Recognition of a fungal glutaredoxin domain by a nanobody

The target is a glutaredoxin domain-containing protein from Fungi incertae sedis, possibly a single domain of it: MPVKKLLLDLIQKNSTMVFSKSYCPFCNTAKKALSQHKYDFKALELDLEPNGDKIQAQLQALTGQTTVPNIFINQKHIGGCDALLKKLSLENV

The starting binder is a nanobody: QVQLVETGGGLVQAGGSLRLSCATSGFISNILFAGWYRQAPGKERELVASIFSGGGANYADSVKGRFTISRDNAKNTISLEMNSLKPDDTAVYYCNIVLRDDLGEDNWGQGTQVTVSS

Computed backbone of the complex, before any changes:
């Protein structure tokens, strides 16, 4: 339960939340895109967290997504990098 | 400890609708997260819809556009409106609540059976 509650707290407290791995190019692309569109976001680097594997398992249970980046905006699951870029491009129309 | 009671299950024909309700015994304003899960025979329990205290709702791909989760703070209820039901939706549906000040126990109801006939 502590890992599940930690995950839910992060999603609730941050208007944009990115679950990431520090070495992942798609994660870096997503973070750059968020910054360029002036989103305030928090990232958690799962590869650097002691419980990263457990957190990623809970993300899969919560969202069905097994990959990073795994992105939430206003507590809604956006998906990965491609889903984010698509969402941001539609906001400019 | 929060008590949860699911209601609204039953037998319905494919294409029909049901509304599940989860009554809670506590202050619903203390809820961090609420979810509806389902478990079909021989399968693992899966999350089908969830809602955070701020109103953000999420859905499994298999139910998007058909199911709607909502909460009513005045009635202390979490609801799941299910439309365009399919036989594959047949399962026991469980309400799950995580409180802001929960000390580590998940809060689950006993479940309600939903059966969708072809």
């Amino acid at each position: 339960m502590p890992v599940k509650k930690l995950l839910l707290d992060l999603i609730q407290k941050n208007s944009t939340m990115v679950f990431s791995k520090s070495y992942c190019p798609f994660c870096n692309t997503a973070k750059k895109a968020l910054s360029q569109h002036k989103y305030d976001f928090k990232a958690l680097e799962l590869d650097l967290e002691p419980n990263g594997d457990k957190i990623q398992a809970q993300l899969q249970a919560l969202t069905g997504q097994t990959t990073v980046p795994n992105i939430f905006i206003n507590q809604k699951h956006i998906g990965g990098c491609d889903a984010l870029l698509k969402k941001l491009s539609l906001e400019n129309v | 400890q929060v008590q949860l009671v699911e209601t609204g299950g039953g037998l319905v024909q494919a294409g029909g609708s049901l509304r599940l309700s989860c009554a809670t015994s506590g202050f619903i304003s203390n809820i961090l997260f609420a979810g509806w899960y389902r478990q079909a025979p021989g399968k693992e329990r899966e999350l089908v819809a969830s809602i955070f205290s701020g109103g953000g709702a999420n859905y499994a791909d298999s139910v998007k556009g058909r199911f709607t989760i909502s909460r009513d703070n005045a009635k202390n209820t979490i609801s799941l409106e299910m439309n365009s039901l399919k036989p594959d939706d047949t399962a026991v549906y469980y309400c799950n609540i995580v409180l802001r000040d929960d000390l580590g126990e998940d809060n689950w109801g006993q479940g309600t059976q939903v059966t969708v006939s072809s």

The site spans two helical stretches of the target, Lys4 to Gln12 and Gln60 to Thr63, and a strand-and-loop segment from Phe72 to His77. It offers nonpolar side chains, notably Leu8, Ile11, Leu62 and Phe72, among polar and charged ones. At the start, the binder's Leu32, Phe33, Phe52 and Val98 gather around target Leu8, while its Asn96 and Asp106 engage target Lys4. Residues are numbered sequentially along each chain, with no antibody numbering scheme. Every structure and binding effect described here is computed rather than measured.

1. The first mutant has isoleucine in place of the binder's Phe33 (CDR1) and glycine in place of Ser53 (CDR2). Predicted binding is stronger, and this becomes the best design so far. Ile33 meets target Leu8 and Leu62 as the ring did, while Gly53 gives up a hydrogen bond to target Gln12 and only grazes Gln75. The binder also shifts, so that its framework Tyr37 hydrogen-bonds to the backbone of target Ala61. The gain may come from this reseating, which cannot be assigned to either mutation.

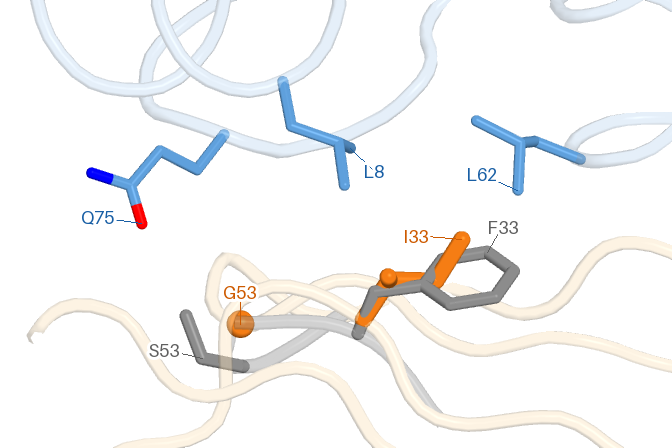
Isoleucine in place of Phe33 and glycine in place of Ser53, with the earlier binder overlaid, near target Leu8, Leu62 and Gln75 (old side chains gray, new ones orange, target residues blue). Dashes in these pictures mark polar contacts in a single prediction; a bond that most other predictions lack is treated as absent in the text.

2. Threonine in place of the binder's Gly55 (CDR2), with glutamine in place of Leu103 (CDR3), is computed to be strongly unfavorable. No reliable binding geometry emerges. Gly55 skims target Gln75 and Lys76, and Leu103 rests against target Lys5 and Asp9. A branched residue may strain CDR2, or an amide may be a poor substitute for leucine's nonpolar surface.

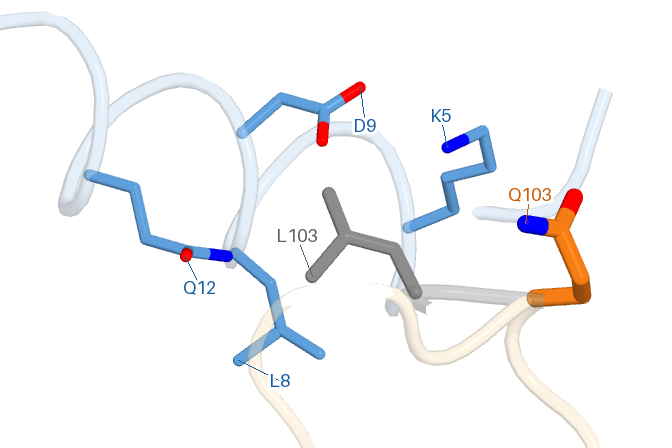
Glutamine in place of Leu103, with target Lys5, Leu8, Asp9 and Gln12.

3. With lysine in place of the binder's Leu32 (CDR1) and glutamine in place of Gly55, the mutant ranks far worse. It cannot be placed on the target with confidence. Leu32 covers target Leu8 between Gln12 and Gln75, where a charge could be costly to bury, though the loss of Gly55 may again be responsible.

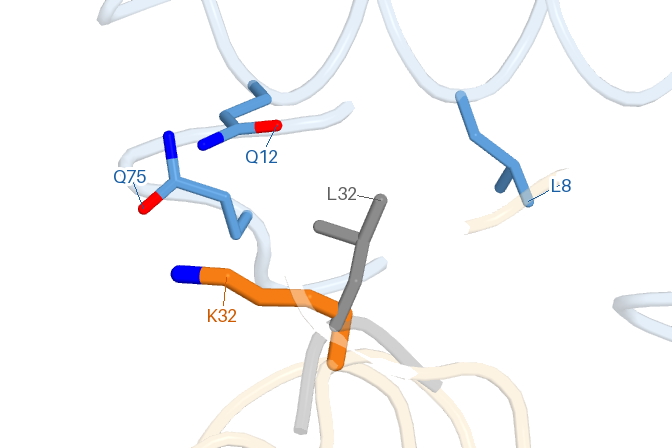
Lysine in place of Leu32, with target Leu8, Gln12 and Gln75.

4. Serine in place of the binder's Phe52 (CDR2) and histidine in place of Leu103 are predicted to be highly deleterious. The complex has no dependable model. In the best design so far, the Phe52 ring lies against target Thr63, Phe72 and His77, a surface that serine is probably too small and polar to cover. Histidine also makes the CDR3 contact with target Lys5 and Asp9 more polar.

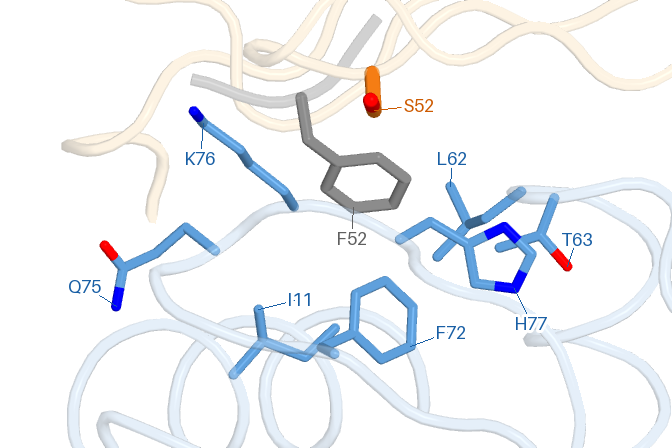
Serine in place of Phe52, with target residues including Thr63, Phe72 and His77.

5. This mutant carries arginine in place of both Gly53 and Glu105 (CDR3) of the binder. It ranks better and is carried forward as the best design so far. Arg53 lays its long side chain against target Gln75, which glycine hardly reached, while position 105 makes no lasting contact before or after. Among other adjustments, the backbone of binder Arg100 gains a hydrogen bond to target Gln12. The added packing is a plausible cause, but the more positive charge could also matter.

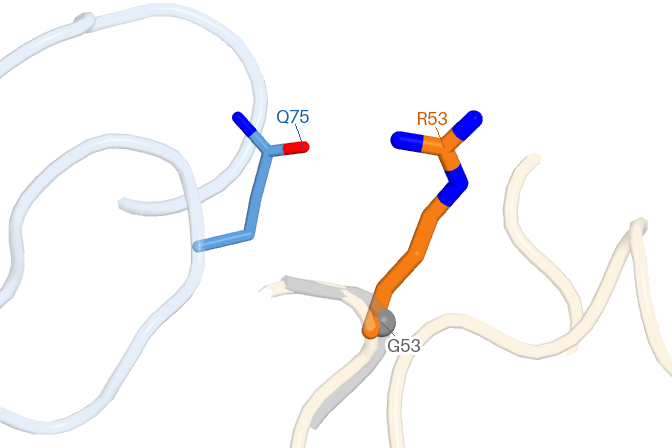
Arginine in place of Gly53, with target Gln75.

6. Glycine in place of the binder's Ser50 and valine in place of Phe52, both in CDR2, make predicted binding much weaker. No convincing pose is found. Glycine lacks the hydroxyl with which serine can bond to the backbone of target Leu62. Valine is nonpolar but probably too short to span target Ile11, Thr63 and Phe72 as the ring does.

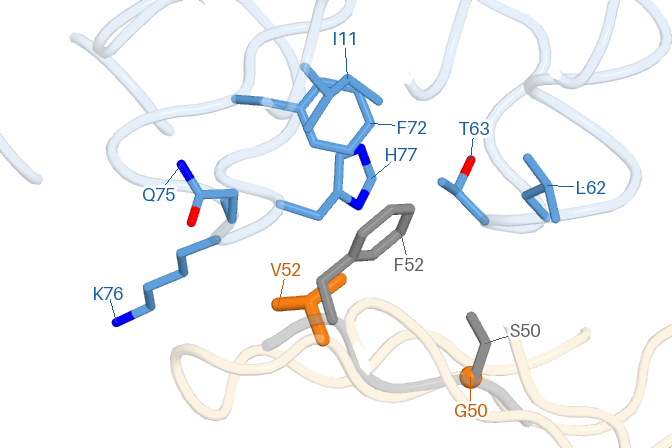
Valine in place of Phe52 and glycine in place of Ser50, overlaid on the earlier pose, with target residues including Ile11, Leu62, Thr63 and Phe72.

7. Lysine in place of the binder's Leu32 returns, now with aspartate in place of Gly54 (CDR2). The pair is computed to be very unfavorable, leaving the binder's position uncertain. Gly54 forms a backbone-to-backbone hydrogen bond with target Gln75, and this close approach may suit glycine's conformational freedom. Lysine again brings a charge to the contact with target Leu8.

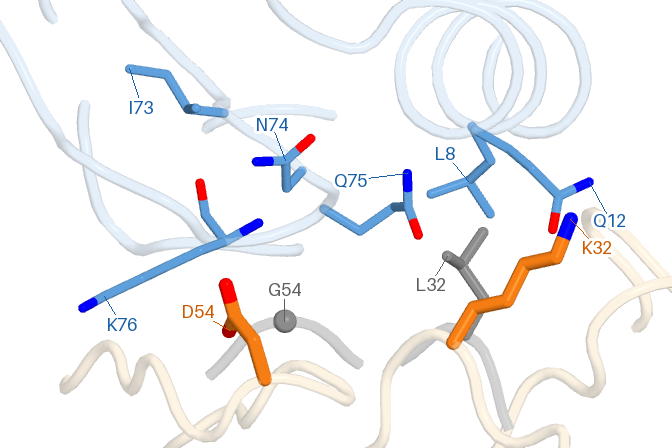
Lysine in place of Leu32 and aspartate in place of Gly54, overlaid on the earlier pose, with target residues including Leu8, Gln12 and Gln75.

8. With phenylalanine in place of the binder's Leu32 and tyrosine in place of Leu103, predicted binding is weaker. Both rings reach more of the target: Phe32 adds Ile11 and Gln12, and Tyr103 adds Lys5 and a hydrogen bond to Gln12. However, binder Val98 leaves target Leu8, Phe52 trades target Ile11 for Leu62, and Arg100 loses its backbone bond to target Gln12. The larger side chains seem to gain contact at their neighbors' expense.

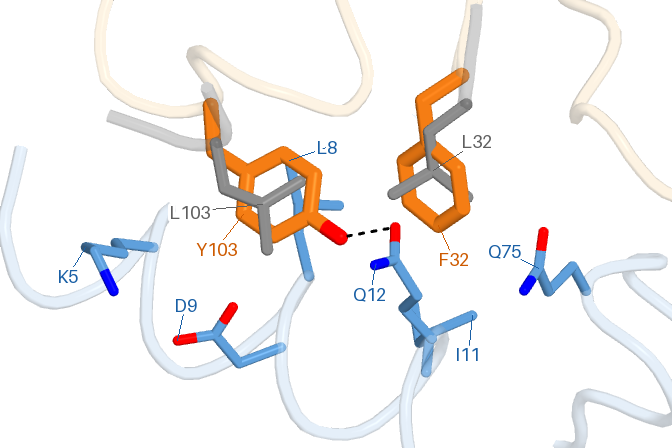
Tyrosine in place of Leu103 and phenylalanine in place of Leu32, with target Lys5, Leu8, Asp9, Ile11, Gln12 and Gln75.

9. Phenylalanine in place of the binder's Ile33 restores the original residue, alongside lysine in place of Asp101 (CDR3). The combination is predicted to be beneficial and becomes the best design so far. Phe33 contacts target Leu62 as isoleucine did, and position 101 stays clear of the target. Elsewhere, binder Leu32 regains target Gln12, Phe52 moves from target Ile11 to His77, and Asn96 hydrogen-bonds to target Lys4. The benefit may be indirect, since neither mutated position gains a partner.

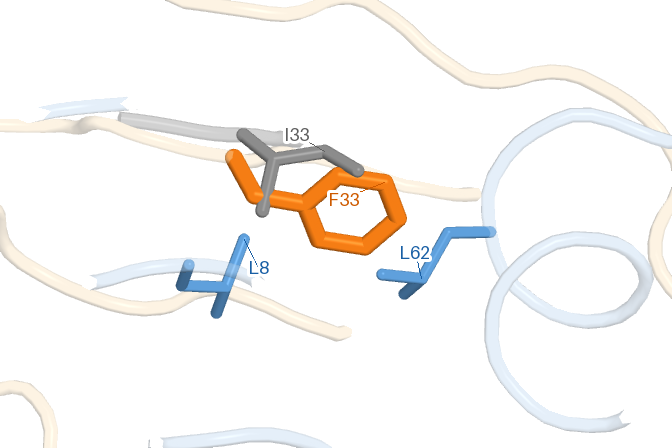
Phenylalanine in place of Ile33, with target Leu8 and Leu62.

10. A mutant with tryptophan in place of the binder's Phe33 and tyrosine in place of Asp106 (CDR3) ranks much worse. Trp33 adds a hydrogen bond to the backbone of target Leu62, and Tyr106 one to target Gln58. But the salt bridge from Asp106 to target Lys4 is gone, as are the framework contacts of Tyr37 with target Ala61 and Leu47 with target Thr63. The new bonds apparently cannot offset a lost charge pair and a disturbed fit.

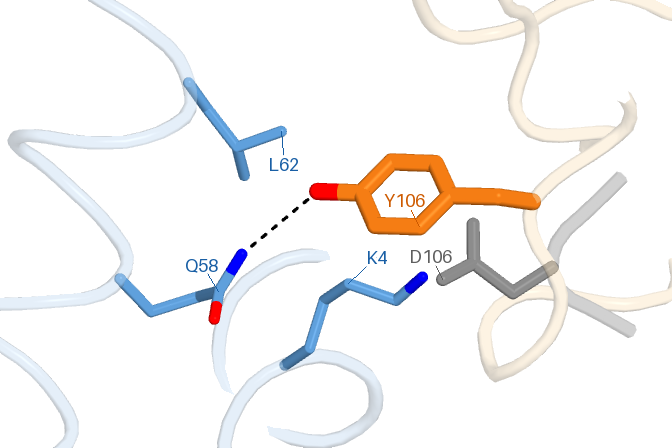
Tyrosine in place of Asp106, with target Lys4, Gln58 and Leu62.

11. Phenylalanine in place of the binder's Gly56 (CDR2) and serine in place of Asp106 are predicted to be severely deleterious. The modelled binder finds no trustworthy position. Gly56 only brushes target Lys76, and a ring there may distort the loop. Serine is polar but has no charge to pair with target Lys4.

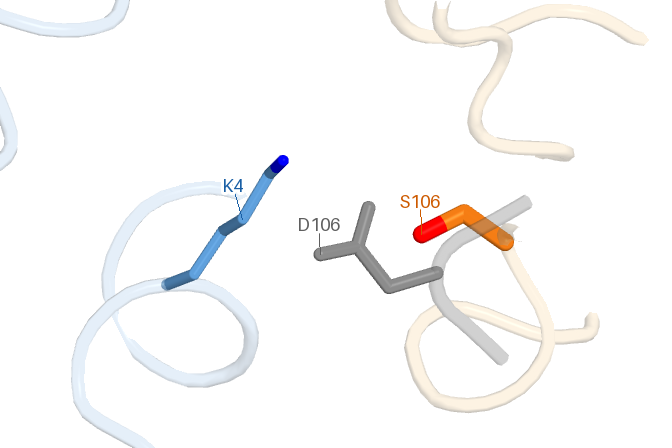
Serine in place of Asp106, overlaid on the earlier pose, with target Lys4.

12. Arginine in place of the binder's Leu32, together with serine in place of Asn96 (CDR3), is computed to be unfavorable. Arg32 stays against target Leu8, bonds to its backbone and to Gln12, and forms a salt bridge with Asp9. The shorter Ser96, though, loses the hydrogen bond to target Lys4, and binder Arg100, Leu103 and Asp106 each give up a contact. A looser CDR3 may outweigh the new polar interactions.

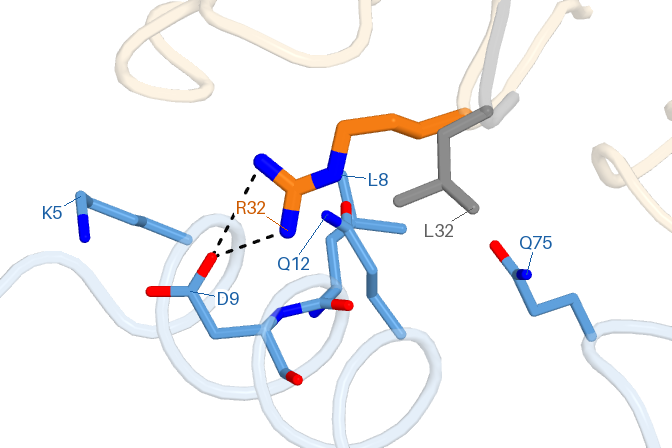
Arginine in place of Leu32, with target Lys5, Leu8, Asp9, Gln12 and Gln75.

13. Predicted binding is far weaker with methionine in place of the binder's Phe52 and arginine in place of Gly104 (CDR3). No credible complex results. Methionine is large and nonpolar but lacks the flat, rigid face that Phe52 presents to target Leu62, Thr63, Phe72 and His77. Gly104 lies just within reach of target Lys5, which could repel an arginine.

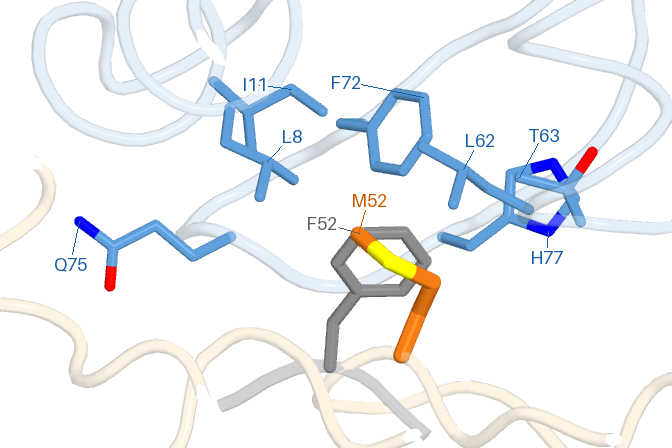
Methionine in place of Phe52, with target residues including Leu62, Thr63, Phe72 and His77.

14. Tyrosine in place of the binder's Phe33 is paired with glutamate in place of Asn58 (CDR2), and the mutant ranks worse. Tyr33 keeps contact with target Leu62 and bonds to its backbone. Glu58 retains the hydrogen bond to target His77 but loses asparagine's packing on Thr63, while binder Phe52 slips from target His77 toward Ile11. Burying a hydroxyl or a charge here may cost more than the bonding returns.

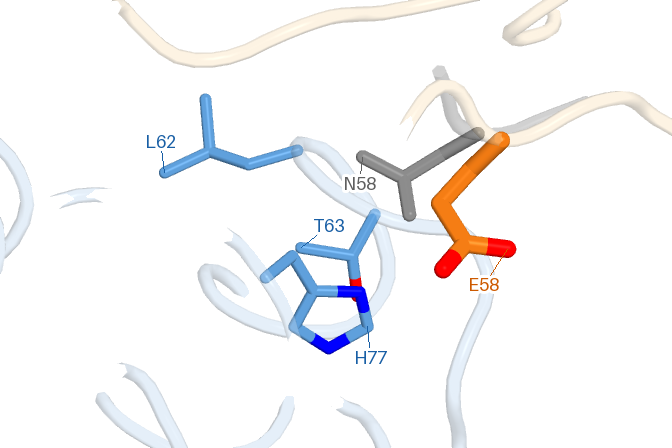
Glutamate in place of Asn58, with target Leu62, Thr63 and His77.

15. Glutamine in place of the binder's Gly54 and lysine in place of Asn58 are computed to be markedly unfavorable. Gln54 preserves the backbone bond to target Gln75 and adds packing from Asn74 to Lys76. Lys58 still touches target His77 but loses both the hydrogen bond to it and the contact with Thr63. Those losses, or strain from replacing glycine, could account for the decline.

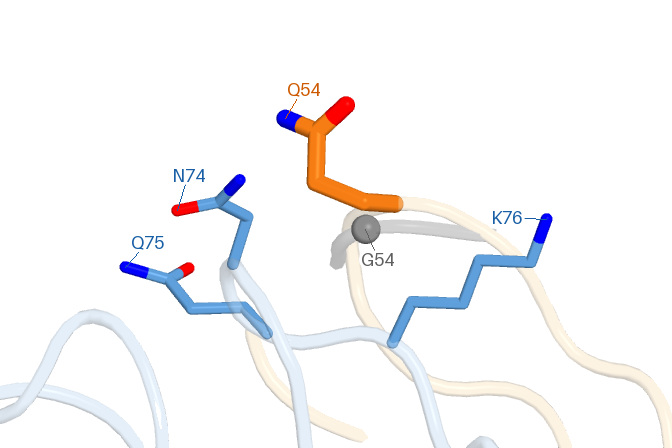
Glutamine in place of Gly54, with target Asn74, Gln75 and Lys76.

16. With tryptophan in place of the binder's Leu32 and histidine in place of Gly55, predicted binding is much weaker. The binder adopts a different pose. Trp32 leaves target Leu8, Gln12 and Gln75 and merely grazes Tyr23, while His55 has no consistent partner. One or both rings may be hard to accommodate in the earlier arrangement.

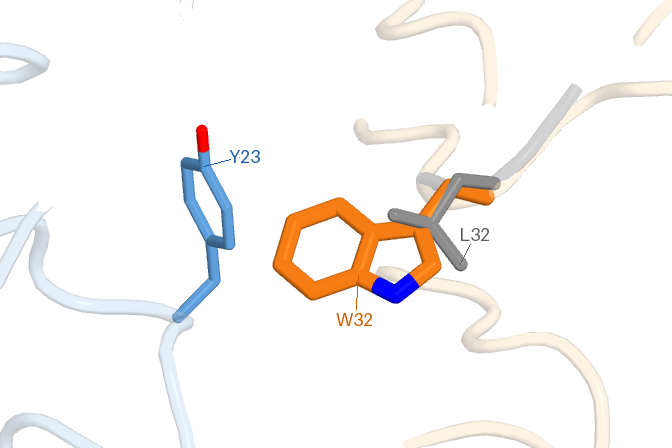
Tryptophan in place of Leu32, with the earlier binder overlaid and target Tyr23 drawn.

17. Histidine in place of the binder's Leu32, with glutamate in place of Gly55, ranks far worse. His32 keeps leucine's partners on the target, adds Ile11, and hydrogen-bonds to Gln75 and the Leu8 backbone. Glu55 makes only glancing contact with target Lys76. These contacts do not explain the drop, although every mutant that replaces Gly55 fares very poorly, hinting at a backbone requirement.

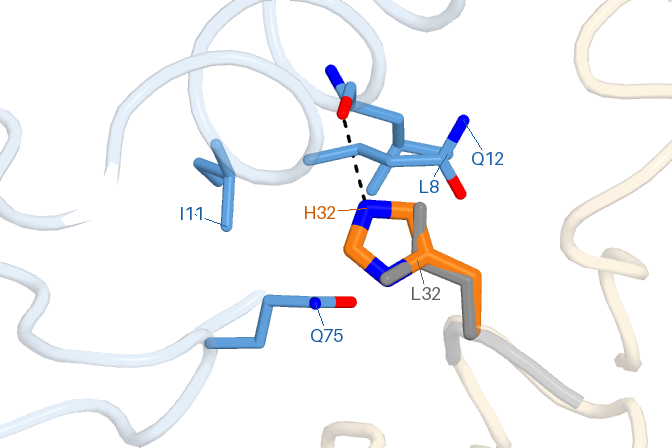
Histidine in place of Leu32, with target Leu8, Ile11, Gln12 and Gln75.

18. Leucine in place of the binder's Phe52 and asparagine in place of Asp106 are predicted to be strongly deleterious. No well-defined pose remains. Both mutations are conservative, yet one removes the aromatic ring beside target Phe72 and His77, and the other removes the charge facing target Lys4. Either loss might suffice.

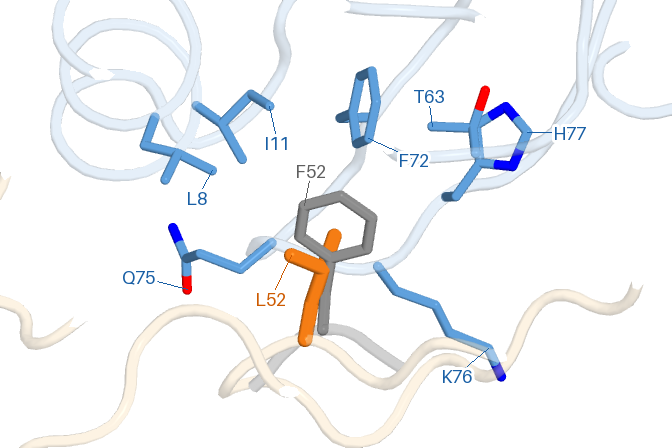
Leucine in place of Phe52, with target residues including Thr63, Phe72 and His77.

The best design overall is mutant 9: QVQLVETGGGLVQAGGSLRLSCATSGFISNILFAGWYRQAPGKERELVASIFRGGGANYADSVKGRFTISRDNAKNTISLEMNSLKPDDTAVYYCNIVLRKDLGRDNWGQGTQVTVSS

It ranks far better than the starting nanobody, and its interface is predicted with confidence. It has arginine in place of Ser53, lysine in place of Asp101 and arginine in place of Glu105. Of these, only Arg53 makes steady contact with the target.

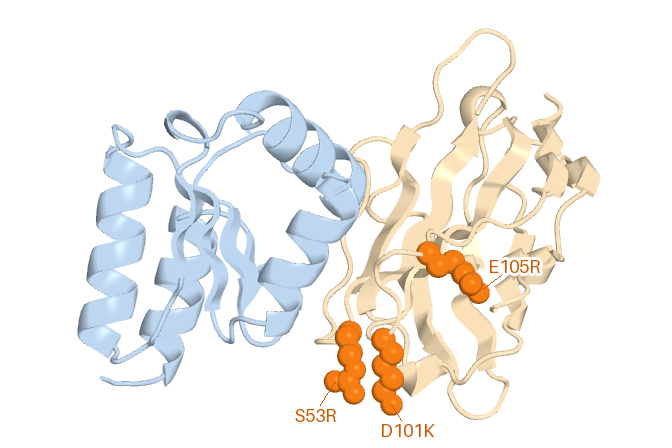
The whole final complex, with the target pale blue, the binder pale orange and side chains that differ from the start as orange spheres.

Because the mutations come in pairs, preferences at single positions remain inferences. The predictions favor a nonpolar core, with the binder's Phe52 ring against target Leu62, Thr63, Phe72 and His77, and its Leu32, Val98 and Leu103 around target Leu8. At binder position 33, phenylalanine or isoleucine suits target Leu62, whereas rings bearing hydrogen-bond donors appear only in mutants that rank worse.

Around this core, they favor a negative charge at binder position 106 and asparagine at 96, both facing target Lys4, and a small neutral amide at 58 for target Thr63 and His77. Binder Tyr37 and Ser50 supply hydrogen bonds to the backbone of target Ala61 and Leu62. Beside target Gln75 and Lys76, the preferred CDR2 has arginine at 53 and glycines at 54 to 56.

The changes to avoid, on these predictions, are removing the ring at binder position 52, neutralizing 106, adding side chains to the CDR2 glycines, and making 32 or 103 bulkier or more polar. Extra hydrogen bonds alone are a poor guide, since several mutants gain them and still have weaker predicted binding.